The target is a haloacid dehalogenase-like hydrolase from Negativicutes, possibly just one domain of it.

Target sequence: SLYVYLFELNLRNLLYVIYPGVEALLKTIKETFKDDAEYAEYGIKVENYIVSTGFAETIRGTSLMPWIDGIWGCELLDGPDGNGGSVISEAVYTIDNTTKTRALFEINKGIGKVPDIDVNSQIEKSMRRVQFEHMIYIADGPSDIPAFSVVKQNGGLTFAIYPKGDYRAMQQVDQMRANGRVDMYGEADYTPDTTAYMWITDKIRQMGKQILADEKARICASASSVPKHLN

Starting minibinder sequence: MTYMEKAQAAAKEIIDNADKLSVDEKLAIADKFMDSLGDYDNPELKANIRAYVKEGSADLMEAAINELGRQAEEAERARRARGGRRR

Computed backbone of the complex, before any changes:
Amino acid sequence: SLYVYLFELNLRNLLYVIYPGVEALLKTIKETFKDDAEYAEYGIKVENYIVSTGFAETIRGTSLMPWIDGIWGCELLDGPDGNGGSVISEAVYTIDNTTKTRALFEINKGIGKVPDIDVNSQIEKSMRRVQFEHMIYIADGPSDIPAFSVVKQNGGLTFAIYPKGDYRAMQQVDQMRANGRVDMYGEADYTPDTTAYMWITDKIRQMGKQILADEKARICASASSVPKHLN
Amino acid sequence: MTYMEKAQAAAKEIIDNADKLSVDEKLAIADKFMDSLGDYDNPELKANIRAYVKEGSADLMEAAINELGRQAEEAERARRARGGRRR
């Protein structure tokens, strides 16, 4: 079994500004289980995904790439090229909101990892590549409310960031947490000892432990349900 | 029924009966839900819902219908809190 954690970083100006500690966090969480043979036996891994309204090629040029498993963003070619599929020409603002929600379902179904499917493919929820309950979605601000809702309503975890020193942004994400829109919030700072770093790393370990326990229980149940009387 | 319950019911009806319903019938179910939200309106999200129905994008349609229901519910609760304060 392969299990993955979705990790969307809202790199507000991916072309210009990356929040502190992003690269180190992505490496740390991707390596969470690397030295644990039991997790390797069950195929439990962390996968990092970037979902951005910016150009994917800009992200590919950064030092983040060794720690990223998929990018959803605008592509520079003559239309969608397909391998993680993004709309290149955008004429309507609603496409931006649609792009983030669409990316979540594409990751859920395995676009770019499973051949010959698209977001409209009918795949039984239990058979999808990345279960929403194994996702952690991290983004800033109310501009990501629909994406937060999709992840949280489907059993995943959500973390809202606000820029350091931005009191009004802090109030907005605090209200989102109070309204049950997100599970946690913190400053947009991913260095060790920050809320984001501690919460994300803790939840990834908790999710991995739960996935491992669930796989062991499933295998045990299957062995117990094999009828001896068929012999 | 709460607006969230109406949203979930509408999405479920469309999804569970997708093979039996024409696109126009699916749109009618979605429109009935969208017309039931009292004074709340979000024309952009409503247009997206209709587009997803026409495309056959079931997961996107369900997410958008549920989000519209959630927004309408939140607006209703805010309206009631203000109305209670005026008393």

All structures and binding effects here are computed rather than measured, and only experiments could confirm them.

## Trial 1: N48Q and E67Y

We began with N48Q and E67Y, and predicted binding was improved. On binder helix 3, Gln48 rested against the target's Thr98, which asparagine had only grazed. On helix 4, Tyr67 gave up glutamate's hydrogen bond to target Ser149, but covered Ile145 as well as Pro146. The binder's Leu60 also reached target Val119. Added packing may explain the gain, though neither mutation could be credited alone. This became the parent sequence.

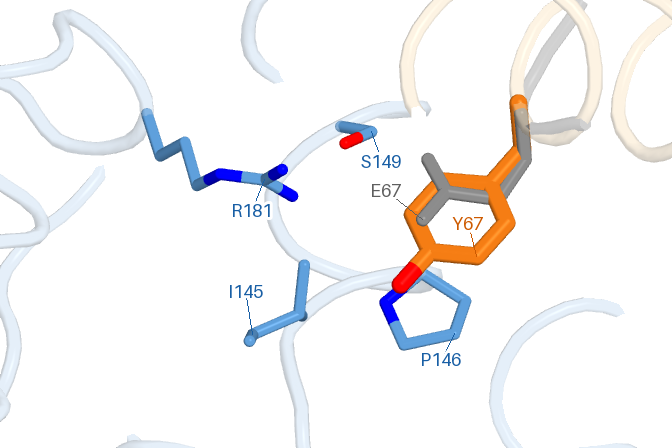
E67Y with target Ile145, Pro146, Ser149 and Arg181; close-ups show the old side chain in gray, the new one in orange and target residues in blue. Throughout, dashed lines are the polar contacts of just the one model drawn; the text counts only contacts that most of the models share.

## Trial 2: D31N and R70L

With D31N and R70L, computed binding went up. Binder position 31, on helix 2, had no lasting target contact in either form. On helix 4, Arg70 had placed its positive charge beside the target's Arg181, and leucine kept the packing without that repulsion. This was the likelier cause, although the mutations came together. Both were carried forward.

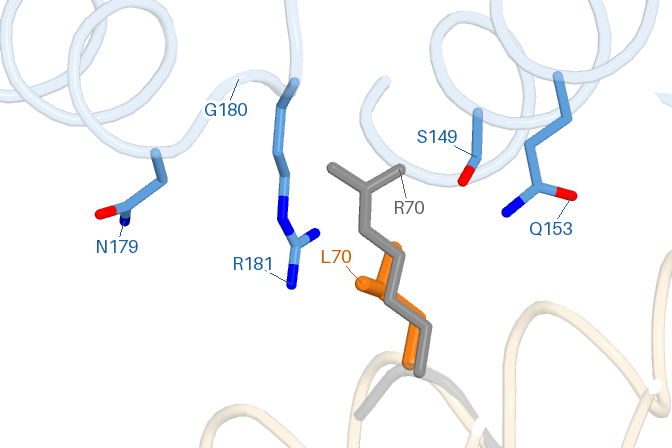
R70L with target Ser149, Gln153, Asn179, Gly180 and Arg181.

## Trial 3: Q48V and S57N

Q48V and S57N brought a large predicted loss. The binder's Val48 no longer brushed target Thr98. In a binder loop, Asn57 kept serine's hydrogen bond to target Asn120 and added packing, but Leu60 slipped off target Val119. The larger loop residue may have shifted its neighbours, though these small changes hardly explained so steep a drop. We kept the parent sequence.

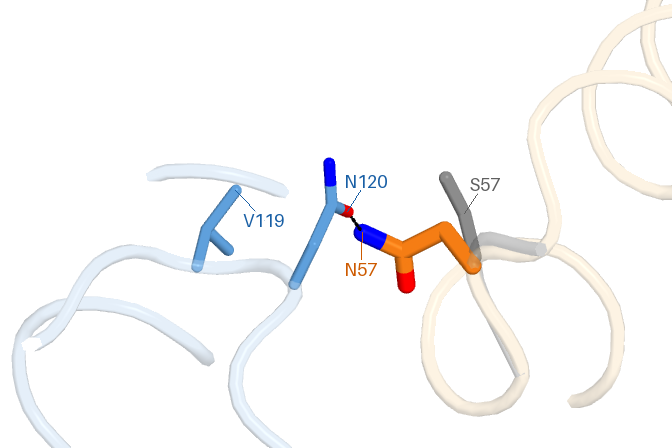
S57N with target Val119 and Asn120.

## Trial 4: A63L and Y67M

Next came A63L and Y67M, and predicted affinity decreased sharply. In the parent sequence, Ala63 on helix 4 had sat against target Phe105, and Tyr67 against target Ile145 and Pro146. The variant could not be placed reliably on the target, so its contacts were unknown. Leucine may have been too bulky beside Phe105, but methionine could also have been responsible. Neither was kept.

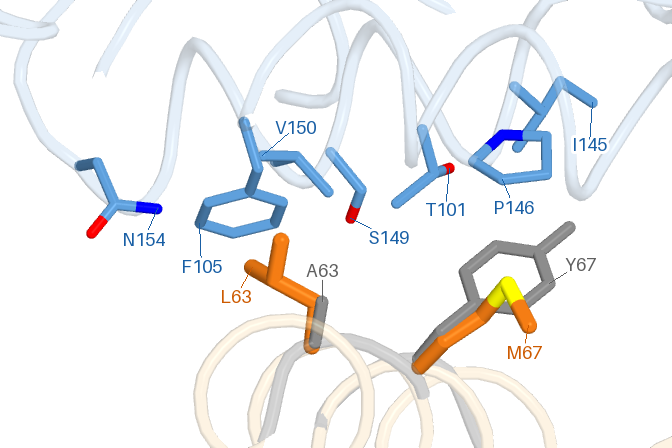
Y67M and A63L, laid onto the earlier design's pose, with target Thr101, Phe105, Ile145, Pro146, Ser149, Val150 and Asn154.

## Trial 5: E44D and Y67S

With E44D and Y67S, the design was predicted to bind worse. Neither acid at binder position 44, on helix 3, held a steady contact. Ser67 still met target Pro146 but missed Ile145, and the binder's Gln71 lost a hydrogen bond to target Arg181. Serine probably gave up surface and offered nothing in return. The parent sequence stood.

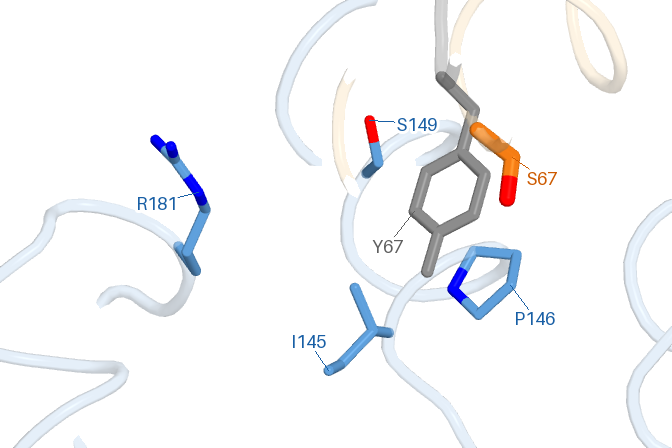
Y67S with target Ile145, Pro146, Ser149 and Arg181.

## Trial 6: Y67E

Y67E alone produced a predicted gain. As with serine, the contact with target Ile145 and the binder's Gln71 hydrogen bond disappeared. But Glu67 stayed against target Pro146 and formed a salt bridge with Arg181.

Notice that this restored the starting residue, which originally had no such bridge. Perhaps replacing the binder's Arg70 had left glutamate free to pair with the target's arginine. A residue's value can depend on its neighbours. This became the parent sequence.

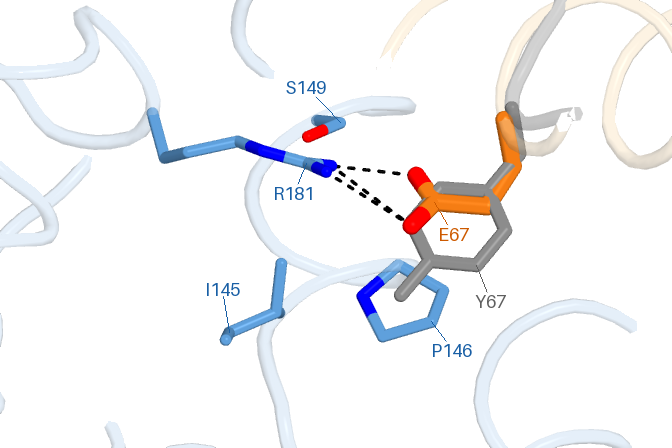
Y67E with target Ile145, Pro146, Ser149 and Arg181.

## Trial 7: L60Y

After L60Y, computed binding went down steeply. Leu60, on binder helix 4, had nestled among the target's Thr101, Arg102, Phe105 and Val119. Tyrosine kept only Arg102 and Phe105. Its long, flat ring apparently could not fit a site suited to a compact, branched side chain. Leucine stayed.

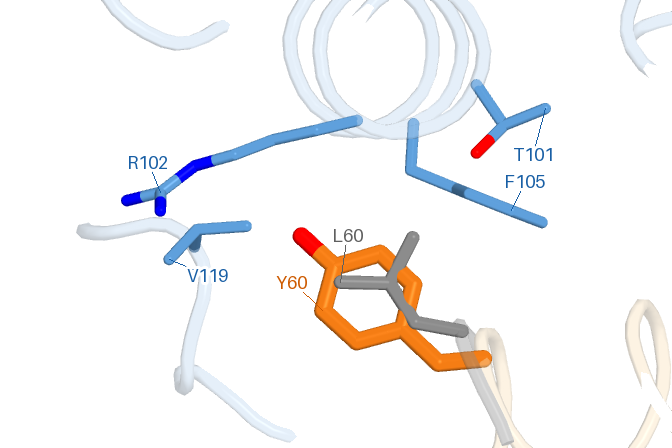
L60Y with target Thr101, Arg102, Phe105 and Val119.

## Trial 8: L60Y and L70F

For L60Y together with L70F, predicted binding was greatly reduced. Tyr60 again missed target Thr101 and Val119, while Phe70 lay against target Gly180 and Arg181. The binder's Ser57 lost its hydrogen bond to target Asn120, and Glu67 traded packing on target Pro146 for a hydrogen bond to Ser149. L60Y had caused a large predicted loss alone, so this said little about phenylalanine. Both were dropped.

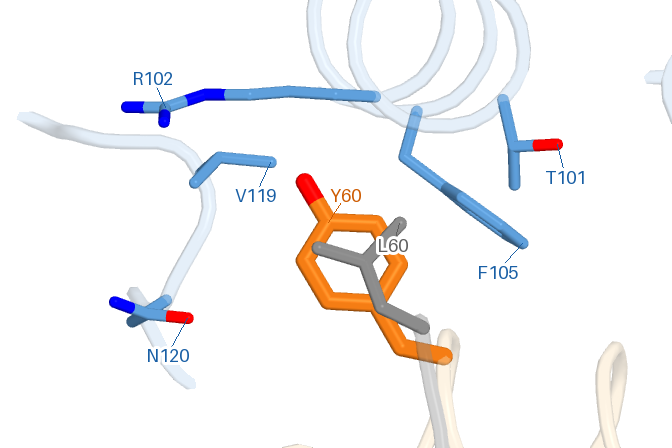
L60Y with target Thr101, Arg102, Phe105, Val119 and Asn120.

## Trial 9: A51K

A51K left predicted binding essentially unchanged. Ala51, on binder helix 3, had made no regular target contact, and lysine brought a positive charge near the target's Arg102. A flexible side chain at the edge of an interface can often turn toward water, which may have softened the repulsion. It was not adopted.

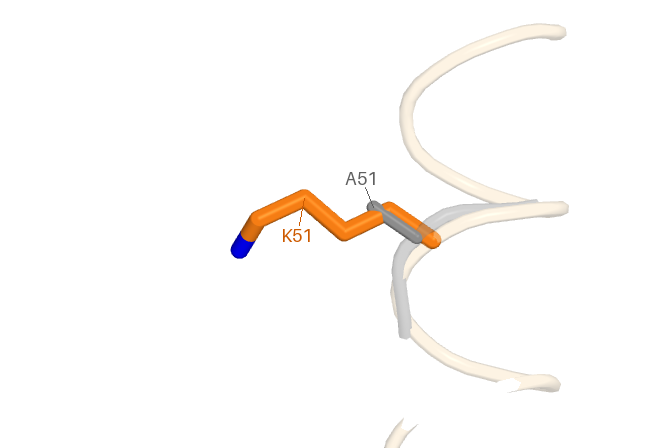
A51K, with no target residue close enough to be drawn.

## Trial 10: S57A and L70F

With S57A and L70F, computed binding held about level. Lacking a hydroxyl, Ala57 lost the hydrogen bond to target Asn120, but the binder's Glu55 stepped in to bond with and lean on that residue. Phe70 packed against target Asn179 and Arg181, and the binder's Glu74 gained a hydrogen bond to Asn179. The new contacts may have offset the lost one. We stayed with the parent sequence.

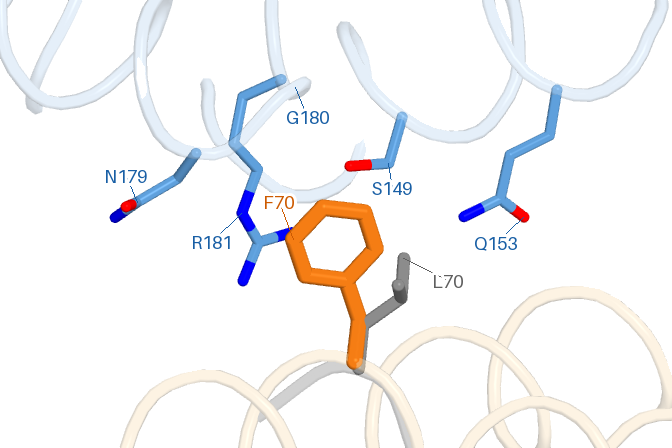
L70F with target Ser149, Gln153, Asn179, Gly180 and Arg181.

## Trial 11: M4L and L60V

Predicted affinity decreased with M4L and L60V. Binder position 4, on helix 1, only skimmed target Gln153 either way. Val60 kept target Arg102 but lost Thr101, Phe105 and Val119. Valine was probably too short to fill the site. Together with the tyrosine result, this suggested that shape mattered here as well as hydrophobicity. Neither mutation was retained.

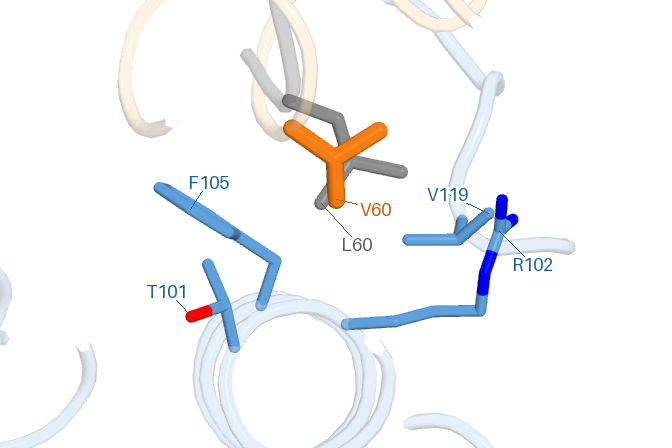
L60V with target Thr101, Arg102, Phe105 and Val119.

## Trial 12: E74R and R77Y

E74R and R77Y gave a design predicted to bind far worse. Glu74, on binder helix 4, had packed against target Asn179 and formed a salt bridge with Arg181. Arg74 still touched Arg181, but now set positive against positive. Tyr77 lost only a faint contact with target Asn179, so the charge reversal was the likelier cause. The parent sequence remained.

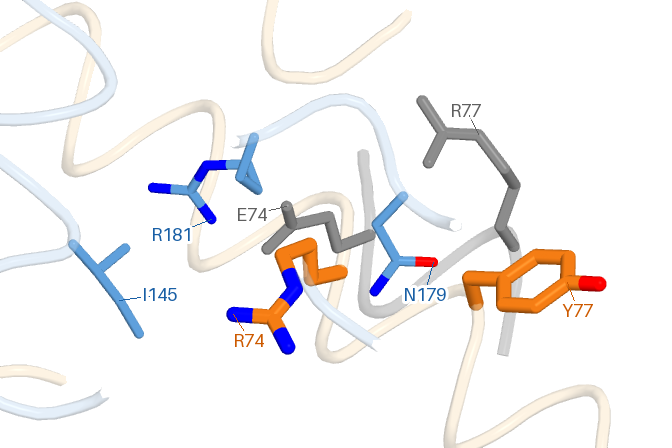
E74R and R77Y with target Ile145, Asn179 and Arg181.

## Trial 13: A18P and Y40F

A18P and Y40F made no real difference to predicted binding. Neither binder position 18, on helix 1, nor position 40, in a loop, engaged the target steadily before or after. Proline can disrupt a helix, so this result was no assurance about the binder's stability. Both were set aside.

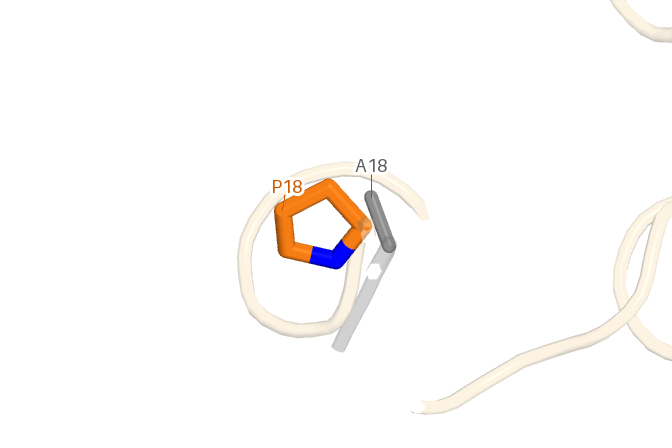
A18P, with no target residue close enough to be drawn.

## Trial 14: D39G and Q48N

With D39G and Q48N, predicted affinity stayed about the same. Binder loop position 39 had no persistent target contact, and Asn48 grazed target Thr98 much as glutamine did in the parent sequence. Glutamine therefore seemed to contribute little in this background, leaving the source of the first trial's predicted gain unsettled. Neither mutation was carried forward.

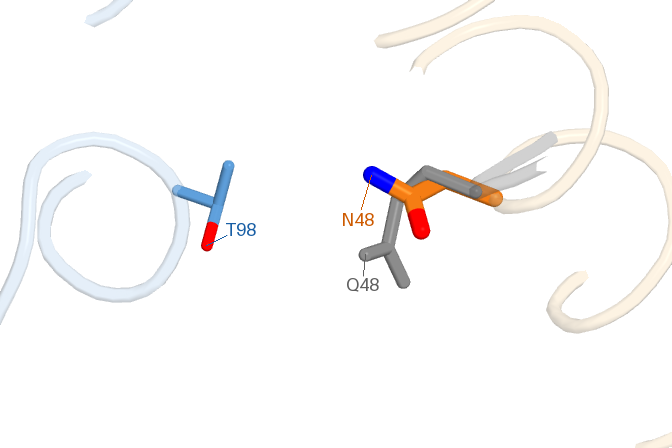
Q48N with target Thr98.

## Trial 15: E62P and L70N

E62P and L70N led to a large predicted loss. Pro62 gave up glutamate's light touch on target Lys125, while the more polar Asn70 still lay against target Arg181. The binder's Glu55 took over from Ser57 at target Asn120, and Leu60 lost target Thr101. Proline may have distorted helix 4 near Leu60, though asparagine's share could not be separated. We kept the parent sequence.

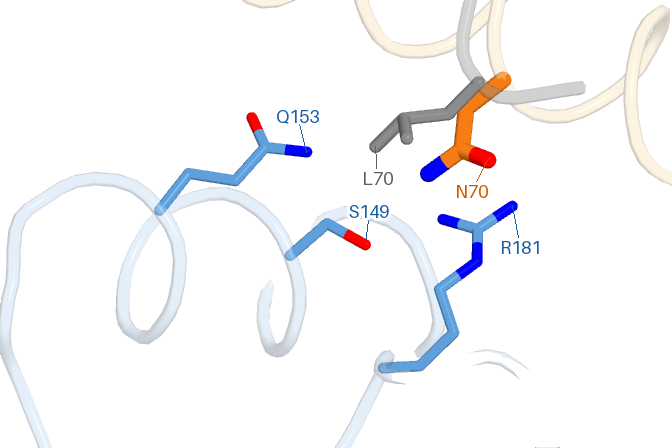
L70N with target Ser149, Gln153 and Arg181.

## What the target wants

The best design came from trial 6 and differed from the start by D31N, N48Q and R70L. It had a confidently modelled interface and was predicted to bind far better than the starting design.

Final sequence: MTYMEKAQAAAKEIIDNADKLSVDEKLAIANKFMDSLGDYDNPELKAQIRAYVKEGSADLMEAAINELGLQAEEAERARRARGGRRR

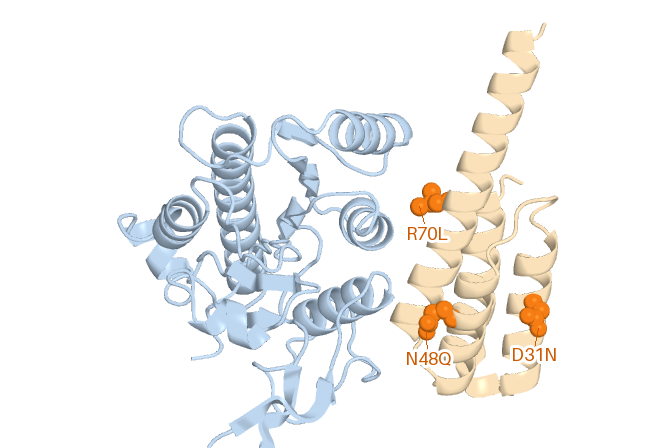
The whole final complex, with the target in pale blue, the binder in pale orange and side chains that differ from the start as orange spheres.

So what did the predictions favor? Binder helix 4 carried most of the interface. At one end, they favored Leu60 among the target's Thr101, Arg102, Phe105 and Val119. The small Ala63 also met Phe105, as did Asp59, which formed salt bridges with target Lys109 and Arg128 but was never varied. Target Asn120 took a hydrogen bond from the binder's Ser57, for which Glu55 could apparently substitute.

Farther along, they favored surrounding the target's Arg181 with acids at binder positions 67 and 74 and a hydrophobic residue at 70, where leucine served and phenylalanine seemed tolerable.

They argued against tyrosine or valine at binder position 60 and positive charge beside target Arg181. Less certainly, since these came in paired mutations, they discouraged extra bulk at binder positions 57 and 63, serine at 67 and proline within helix 4.